Changing a nanobody against an MGMT family protein

The target is an MGMT family protein from Propioniciclava.

Target sequence: MPPEHADAIARVLLAVSVIPAGRVATYGDIGRVAGVGPRQVGAVLRDHDEREQGASVPWWRVLSASGTSPVLDAARPFWDAEGITVDASGRGCRLRAYRADPHQLAADYAAALTAGAAGPDGRGVTLS

Starting nanobody, numbered sequentially rather than by an antibody scheme: EVQLVESGGGLVQAGGSLRLSCVASGITVSSAAMAWYRQPPGNERDWVATISGRRIDYADSVKGRFTVSRDNAKNTLYLQMNSLEPEDTATYYCWDFEDDIWGQGTLVTVSS

Structure prediction before any mutation:
């Protein structure tokens, strides 16, 4: 359950976590879903990556509006595993080929938020 | 409200050096993911270098000749260009990954 008091960071991380494997989203895409600006998305991901030093959220799936990655070399092993091909520029991927559907992303985010908040239909405590 | 303003371009002879500046407002350069691009006359923009956190990457064609740095007090990104070649002639742009904001560009002409 994402903590309410760290809500902007938690919202960004949750929105990134629902990007399907083999798909990408722009900083703007994530910002629109999480209700923050694209700079804040970038800052959250950069700070999270340095502290977690790992793949706790799929940061490698978040790109610029032109489909480029500021950390491409670190992303490459994950892209290889997920079938995301580096484009001719050598700096990103073809966004049109890999971009997650924004409507589905918003729906998946909303579903994940609900599942994290409620658990199985209530609090799991019953007294008859 | 993010703005990027490049400067420092000009005419320089082959073998010379030039330092470009990108002054930013609306973002903090020390924490931003940014890049330098260049557009040779009549051609598409080419990637030159990227800086994100402590990571700096360069295009093969400029490695060893160009250096990216920051001045946090001036909120400025620099591109130091050494051993310039006529093929480096281009309009140089700085760019912000997260906001997808370009500067207006500064022209560098390298004469042989």
């Amino acid at each position: 359950m994402p903590p309410e008091h760290a809500d902007a960071i938690a919202r960004v991380l949750l929105a990134v976590s629902v990007i399907p494997a083999g798909r990408v989203a722009t900083y703007g895409d994530i910002g629109r879903v999480a209700g923050v600006g694209p700079r804040q998305v970038g800052a959250v991901l950069r700070d999270h990556d340095e502290r977690e030093q790992g793949a706790s959220v799929p940061w490698w799936r978040v790109l610029s509006a032109s489909g480029t990655s500021p950390v491409l070399d670190a992303a490459r092993p994950f892209w290889d595993a997920e079938g995301i091909t580096v484009d001719a520029s050598g700096r990103g991927c073809r966004l049109r080929a890999y971009r997650a559907d924004p409507h589905q992303l918003a729906a998946d985010y909303a579903a994940a938020l609900t599942a994290g908040a409620a658990g199985p239909d209530g609090r799991g405590v019953t007294l008859s | 409200e993010v703005q990027l303003v490049e400067s420092g371009g000009g005419l320089v002879q082959a073998g010379g050096s030039l330092r470009l500046s990108c002054v930013a407002s609306g973002i903090t350069v020390s924490s931003a993911a940014m890049a330098w691009y260049r557009q040779p006359p009549g051609n598409e923009r080419d990637w030159v270098a990227t800086i994100s956190g402590r990571r700096i990457d360069y295009a093969d064609s400029v490695k060893g000749r160009f250096t990216v740095s920051r001045d946090n007090a001036k909120n400025t990104l620099y591109l130091q260009m050494n051993s310039l070649e006529p093929e480096d002639t281009a309009t140089y742009y700085c760019w912000d990954f997260e906001d997808d904001i370009w500067g207006q560009g500064t022209l560098v002409t390298v004469s042989s």

All structures and binding changes here are computed predictions, not laboratory measurements.

What happens with Trp95Gln and Phe97Ala in the nanobody's CDR3? Trp95 rests against the target's Ser64, and Phe97 against Ser64, Thr68, Ser69 and Pro70, all in a loop. Predicted binding is reduced, and the variant cannot be placed reliably. Removing both aromatic rings probably leaves this loop poorly covered, though their separate roles are unresolved.

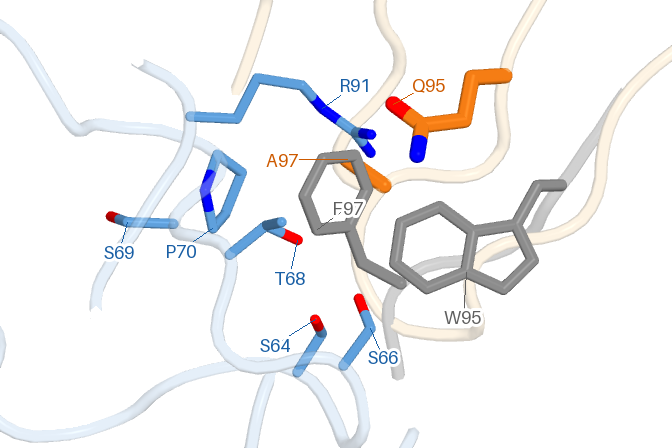
Trp95Gln and Phe97Ala near the target's Ser64, Thr68 and Pro70, with old side chains gray, new ones orange and target residues blue. Here and below, any dashes link polar atoms that lie close in one sampled model; only those that persist from model to model count as bonds in the text.

How does the starting design respond to Ser31Trp in CDR1 with Gly53Gln in CDR2? Ser31 makes a backbone hydrogen bond to the target's Arg46, which Gly53 only grazes. The pair is strongly disfavored by the calculation. No trustworthy complex emerges, perhaps because there is too little room for larger side chains beside this target helix.

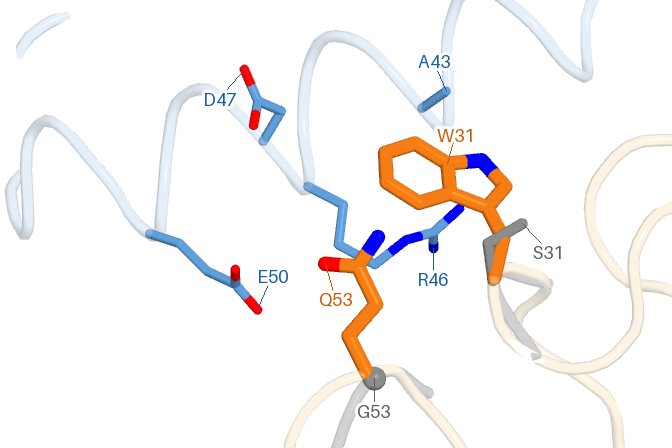
Ser31Trp and Gly53Gln, overlaid on the earlier design's pose, near the target's Ala43, Arg46 and Glu50.

What about Phe97Tyr together with Glu98Ser? Phe97 covers the target loop, while its CDR3 neighbor Glu98 lies against the target's Tyr27, Pro38, Arg39 and Gly42 and forms a salt bridge with Arg46. Predicted binding is reduced, and the placement is uncertain. Serine lacks glutamate's reach and charge, a plausible cause that this step alone cannot isolate.

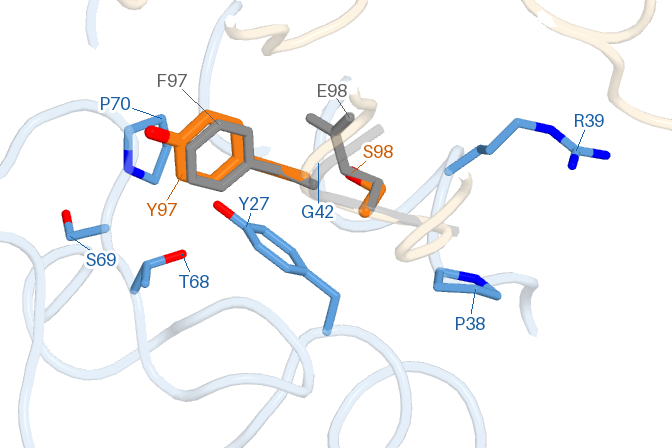
Phe97Tyr and Glu98Ser with the target's Tyr27, Arg39, Thr68 and Pro70.

What comes of pairing Glu98Phe with Asp100Glu? Glu98 holds the salt bridge to the target's Arg46, and Asp100, also in CDR3, sits against the target's Ala65. The calculation disfavors this variant and finds no dependable arrangement for it. Phenylalanine cannot balance an arginine's charge, but the longer acid at position 100 may also contribute.

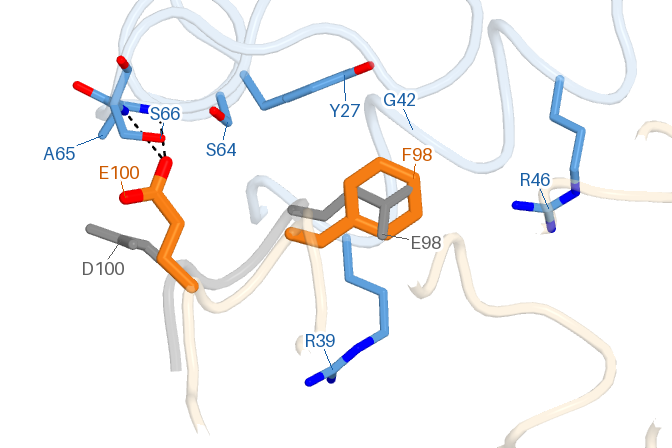
Glu98Phe and Asp100Glu beside the target's Arg39, Arg46 and Ala65.

How do Ser52Met and Ile56Thr fare in CDR2? Ser52 brushes the target's Arg46, Pro70 and Val71, while Ile56 has no lasting contact. Predicted binding is reduced. Met52 presses more fully against those same residues, and Thr56 stays clear of the target. The contacts do not explain the loss, a reminder that more contact need not mean a better design.

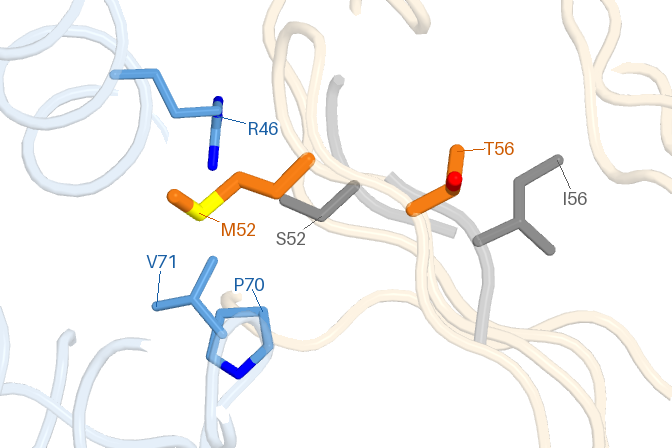
Ser52Met and Ile56Thr with the target's Arg46, Pro70 and Val71.

What does Asp100Phe do by itself? The aspartate's contact is with the target's Ala65. Predicted binding is greatly reduced, with no reliable placement. An aromatic ring might seem a natural partner for alanine, but it may crowd the target loop, or the nanobody may need the acid it replaces.

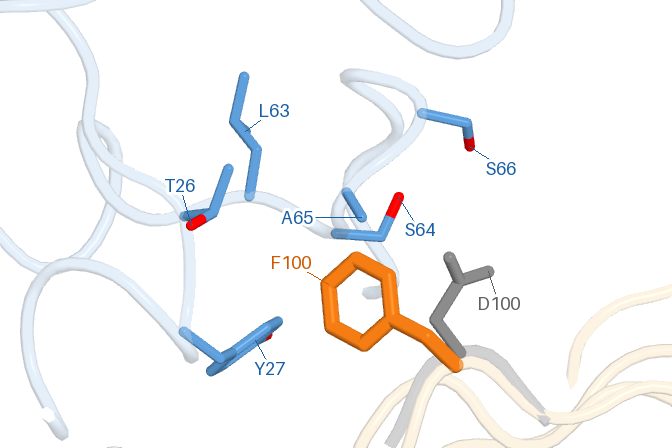
Asp100Phe, overlaid on the earlier design's pose, near the target's Tyr27, Ser64 and Ala65.

And Phe97Tyr without a partner change? Phe97 lies across the target's Ser64, Thr68, Ser69 and Pro70. This step is favored by the calculation and becomes the best design so far. Tyr97 keeps the contacts with Thr68, Ser69 and Pro70. Its hydroxyl may suit the polar loop, although no specific hydrogen bond appears. The result also points to Glu98Ser as the trouble in the earlier pair.

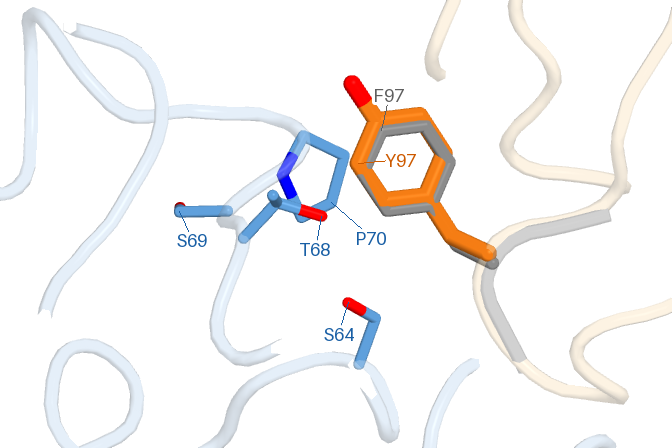
Phe97Tyr against the target's Ser64, Thr68, Ser69 and Pro70.

With Tyr97 in place, what is the effect of Arg55Pro in CDR2? Arg55, which formed a salt bridge with the target's Asp73 in the starting design, now leans on Val71. Predicted binding is sharply reduced. Pro55 makes no lasting contact, although the nanobody's Ser52 now meets the target's Pro70 and hydrogen-bonds to its backbone, and the nanobody's Arg54 reaches Val71. These gains apparently cannot offset losing a long, positive side chain or constraining the loop with proline.

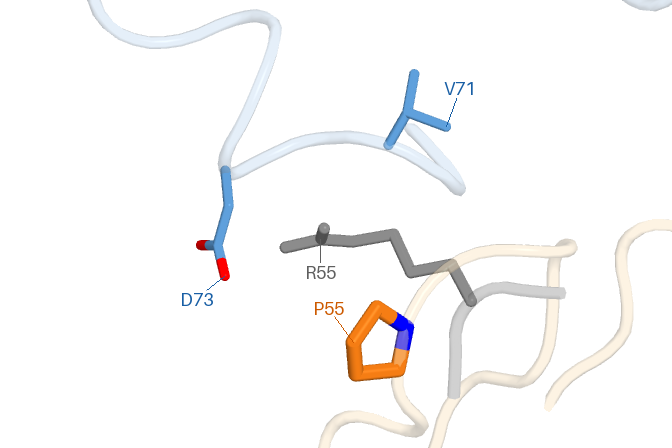
Arg55Pro near the target's Val71 and Asp73.

What if Ala33Tyr in CDR1 is combined with Tyr97Ser? Both original residues touch the target's Pro70, and Tyr97 also covers Thr68 and Ser69. The calculation strongly disfavors the combination and leaves its position unresolved. A ring at position 33 may crowd Pro70, while serine at 97 probably covers too little of the loop. Either could be responsible.

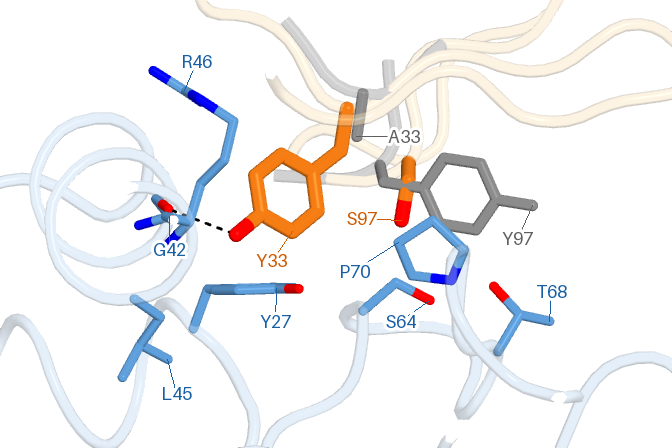
Ala33Tyr and Tyr97Ser with the target's Arg46, Thr68 and Pro70.

How does Asp100Met compare with the best design so far? Asp100 still sits against the target's Ala65. Predicted binding is much reduced, and no credible complex forms. Methionine is flexible where phenylalanine is rigid, so the shared result suggests that the problem goes beyond fitting a ring.

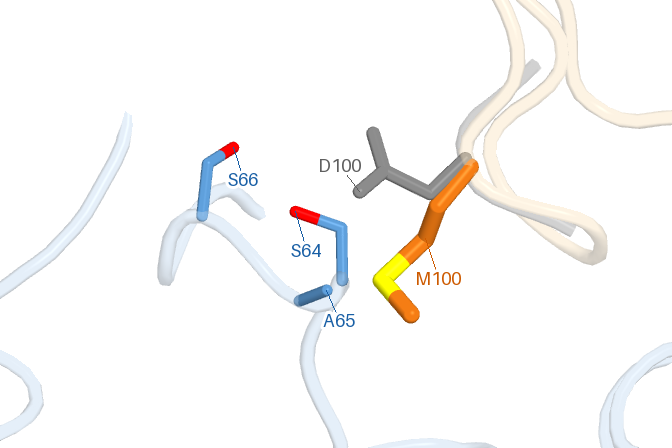
Asp100Met, overlaid on the earlier design's pose, beside the target's Ser64, Ala65 and Ser66.

What follows from Thr28Ser in CDR1 and Asp99Glu in CDR3? Thr28 has no persistent contact, while Asp99 forms a salt bridge with the target's Arg39. Predicted binding is improved, and both changes join Tyr97 in the best design so far. Ser28 stays off the target and Glu99 only skims Pro38 and Arg39, but the nanobody's Ser31 gains a hydrogen bond to Arg39. A rearrangement around that arginine may be the benefit, though neither change can be credited alone.

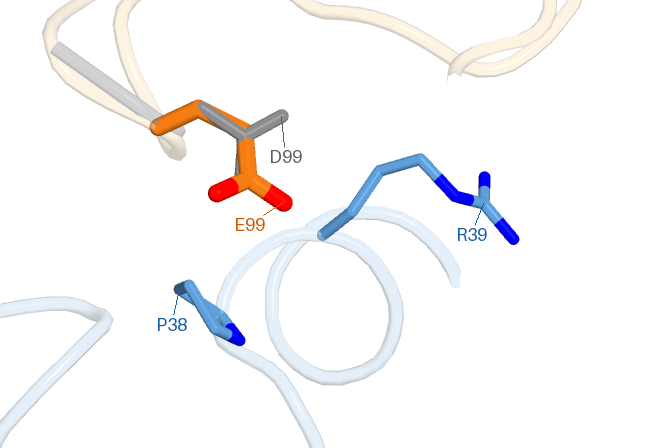
Asp99Glu near the target's Pro38 and Arg39.

What do Ser31Asn and Tyr97Phe do to this design? Ser31 hydrogen-bonds to the target's Arg39 and, through a backbone bond, to Arg46. Tyr97 covers the target loop, here including Ser64. The pair is disfavored by the calculation. Asn31 keeps only the Arg46 bond, the nanobody's Asp96 gains a salt bridge with Arg39, and Phe97 touches the same residues as tyrosine. Given the earlier step at position 97, the missing hydroxyl is a reasonable suspect.

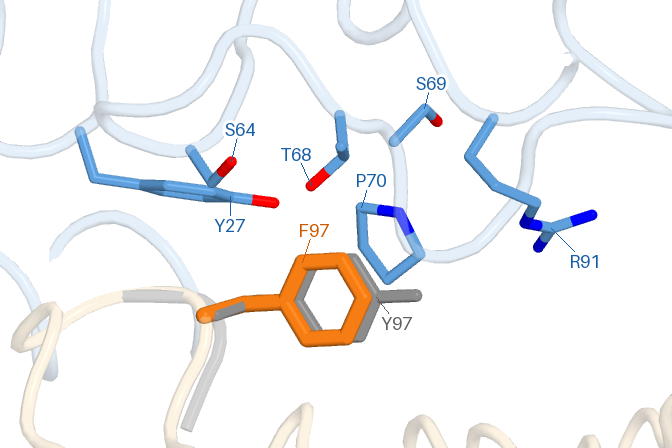
Tyr97Phe with the target's Ser64, Thr68, Ser69 and Pro70.

How about Glu99Thr with Asp100Glu? Glu99 lightly touches the target's Pro38 and Arg39, and Asp100 meets Ala65. Predicted binding is greatly reduced, and the pose becomes unreliable. Threonine removes a negative charge near Arg39, while glutamate keeps the charge at position 100 but extends its reach. The cost could come from either.

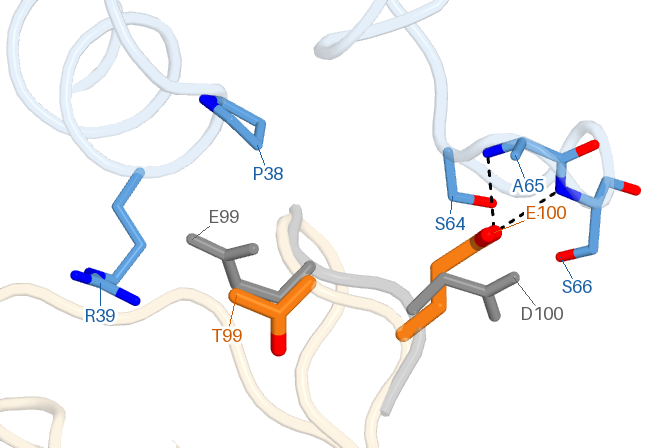
Glu99Thr and Asp100Glu near the target's Pro38, Arg39 and Ala65.

What happens when the change is Asp100Ala? This shortens the side chain that rests on the target's Ala65. It is heavily disfavored by the calculation, again without a dependable placement. Since small, flexible and aromatic replacements all fare badly, crowding cannot be the whole story. Aspartate's short, charged side chain may help shape CDR3, as the Ala65 contact alone does not explain such sensitivity.

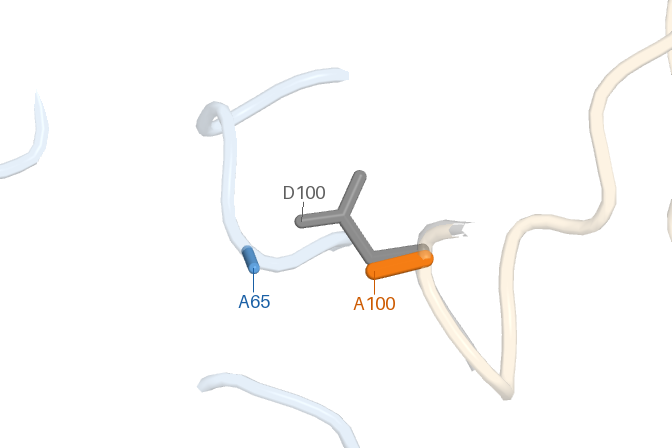
Asp100Ala, overlaid on the earlier design's pose, beside the target's Ala65.

What does Tyr97Phe do on its own? Tyr97 spans the target's Ser64, Thr68, Ser69 and Pro70. Predicted binding is sharply reduced. Phe97 touches the same residues, so the contacts give no explanation, but the hydroxyl is the only chemical difference and evidently matters to the prediction. This loss is larger than when Ser31Asn accompanied it, so the asparagine need not have been harmful.

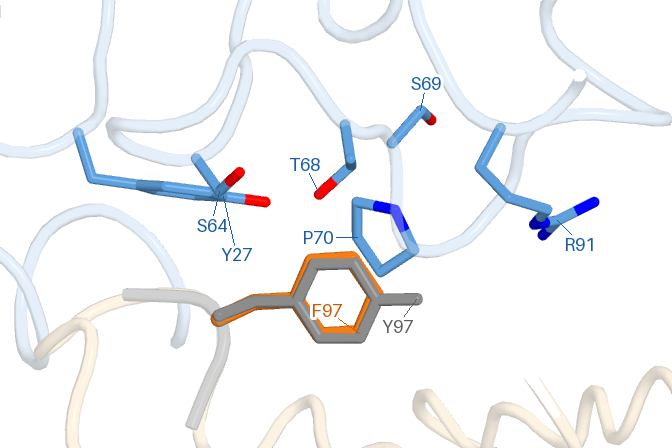
Tyr97Phe against the target's Ser64, Thr68, Ser69 and Pro70.

What is the result of Ser31Gly? Ser31 has its hydrogen bond to the target's Arg39 and its backbone bond to Arg46. The calculation favors this step, and Gly31 is carried into the best design so far. The Arg46 bond survives, while Arg39 exchanges Ser31 for a backbone hydrogen bond with the nanobody's Ser28 and a salt bridge with its Asp96. Giving up the serine probably frees Arg39 for these partners, consistent with the Asp96 bridge also appearing with Asn31.

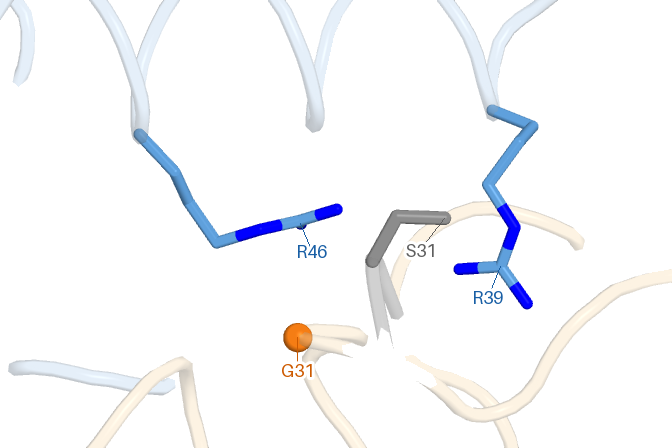
Ser31Gly near the target's Arg39 and Arg46.

Where do Ser28Pro and Asp57Asn lead? Ser28 makes the backbone bond to the target's Arg39, and Asp57 in CDR2 lies close to the target's similarly charged Asp73. Predicted binding is essentially unchanged, so neither change is kept. Pro28 preserves the backbone bond, and Asn57 just grazes Asp73. Removing the apparent repulsion brings no net gain, so it may be weak, or the two changes may cancel.

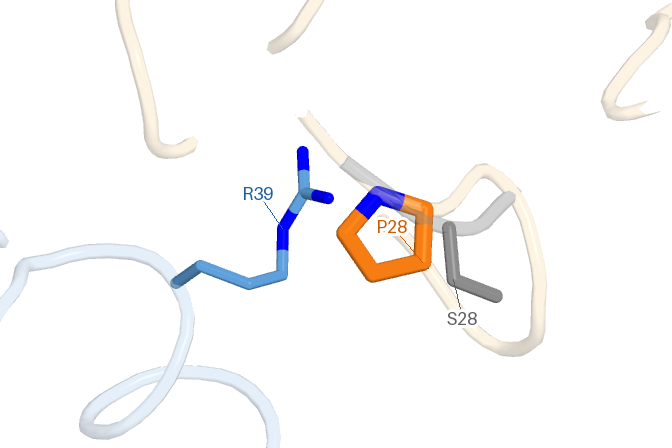
Ser28Pro beside the target's Arg39.

How does the design respond to Ala33Trp and Arg55Ser? Ala33 sits against the target's Pro70, and Arg55 now brushes Val71, Asp73 and Ala74. Predicted binding is greatly reduced, and no convincing complex results. Tryptophan may be too large beside Pro70, and serine removes a positive charge near Asp73. Both echo earlier losses, but this step cannot separate them.

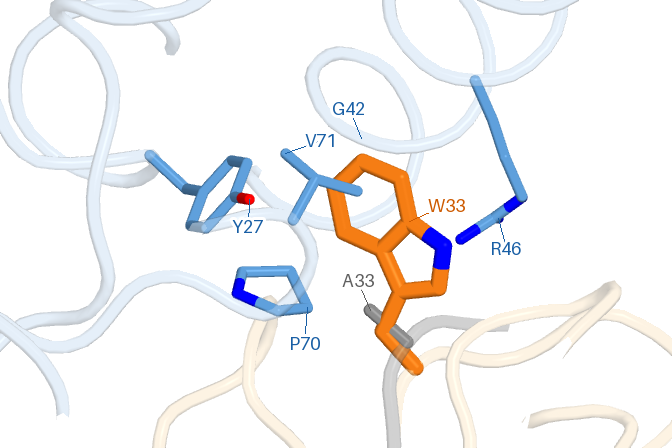
Ala33Trp near the target's Arg46, Pro70 and Val71.

The best design overall carries Thr28Ser, Ser31Gly, Phe97Tyr and Asp99Glu. Its predicted binding is greatly improved over the start, and its interface is modelled with confidence.

Final sequence: EVQLVESGGGLVQAGGSLRLSCVASGISVSGAAMAWYRQPPGNERDWVATISGRRIDYADSVKGRFTVSRDNAKNTLYLQMNSLEPEDTATYYCWDYEEDIWGQGTLVTVSS

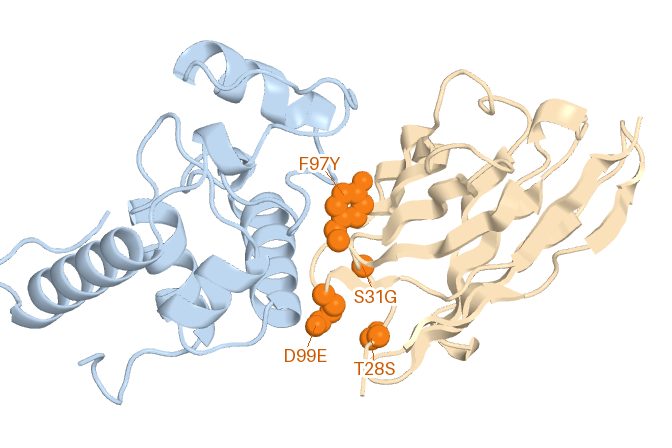
The whole final complex, with the target pale blue, the nanobody pale orange and side chains that differ from the start as orange spheres.

At the target's helical Arg39 and Arg46, the predictions favor a binder that offers acidic side chains and backbone hydrogen bonds. The nanobody's Asp96 forms a salt bridge with Arg39, Glu98 pairs with both arginines, and Glu99 lies against Arg39 and hydrogen-bonds to its backbone. Ser28 and Gly31 add backbone bonds to Arg39 and Arg46 respectively, with glycine preferred over serine at 31.

Over the target loop from Ser64 to Pro70, the predictions favor aromatic cover, specifically tyrosine rather than phenylalanine at nanobody position 97, and aspartate at position 100 beside the target's Ala65. The nanobody's Trp95 meets the target's Ser64, Ala33 and Thr50 meet Pro70, and framework Trp47 meets Arg91, though none of these was changed alone.

The clearest things to avoid are nonpolar replacements for the nanobody's Asp100, loss of the Tyr97 hydroxyl, and proline in place of Arg55. With less certainty, because the evidence comes from paired changes, the predictions also argue against bulky rings at positions 31 and 33, loss of Trp95, and removal of the negative charges at 98 and 99.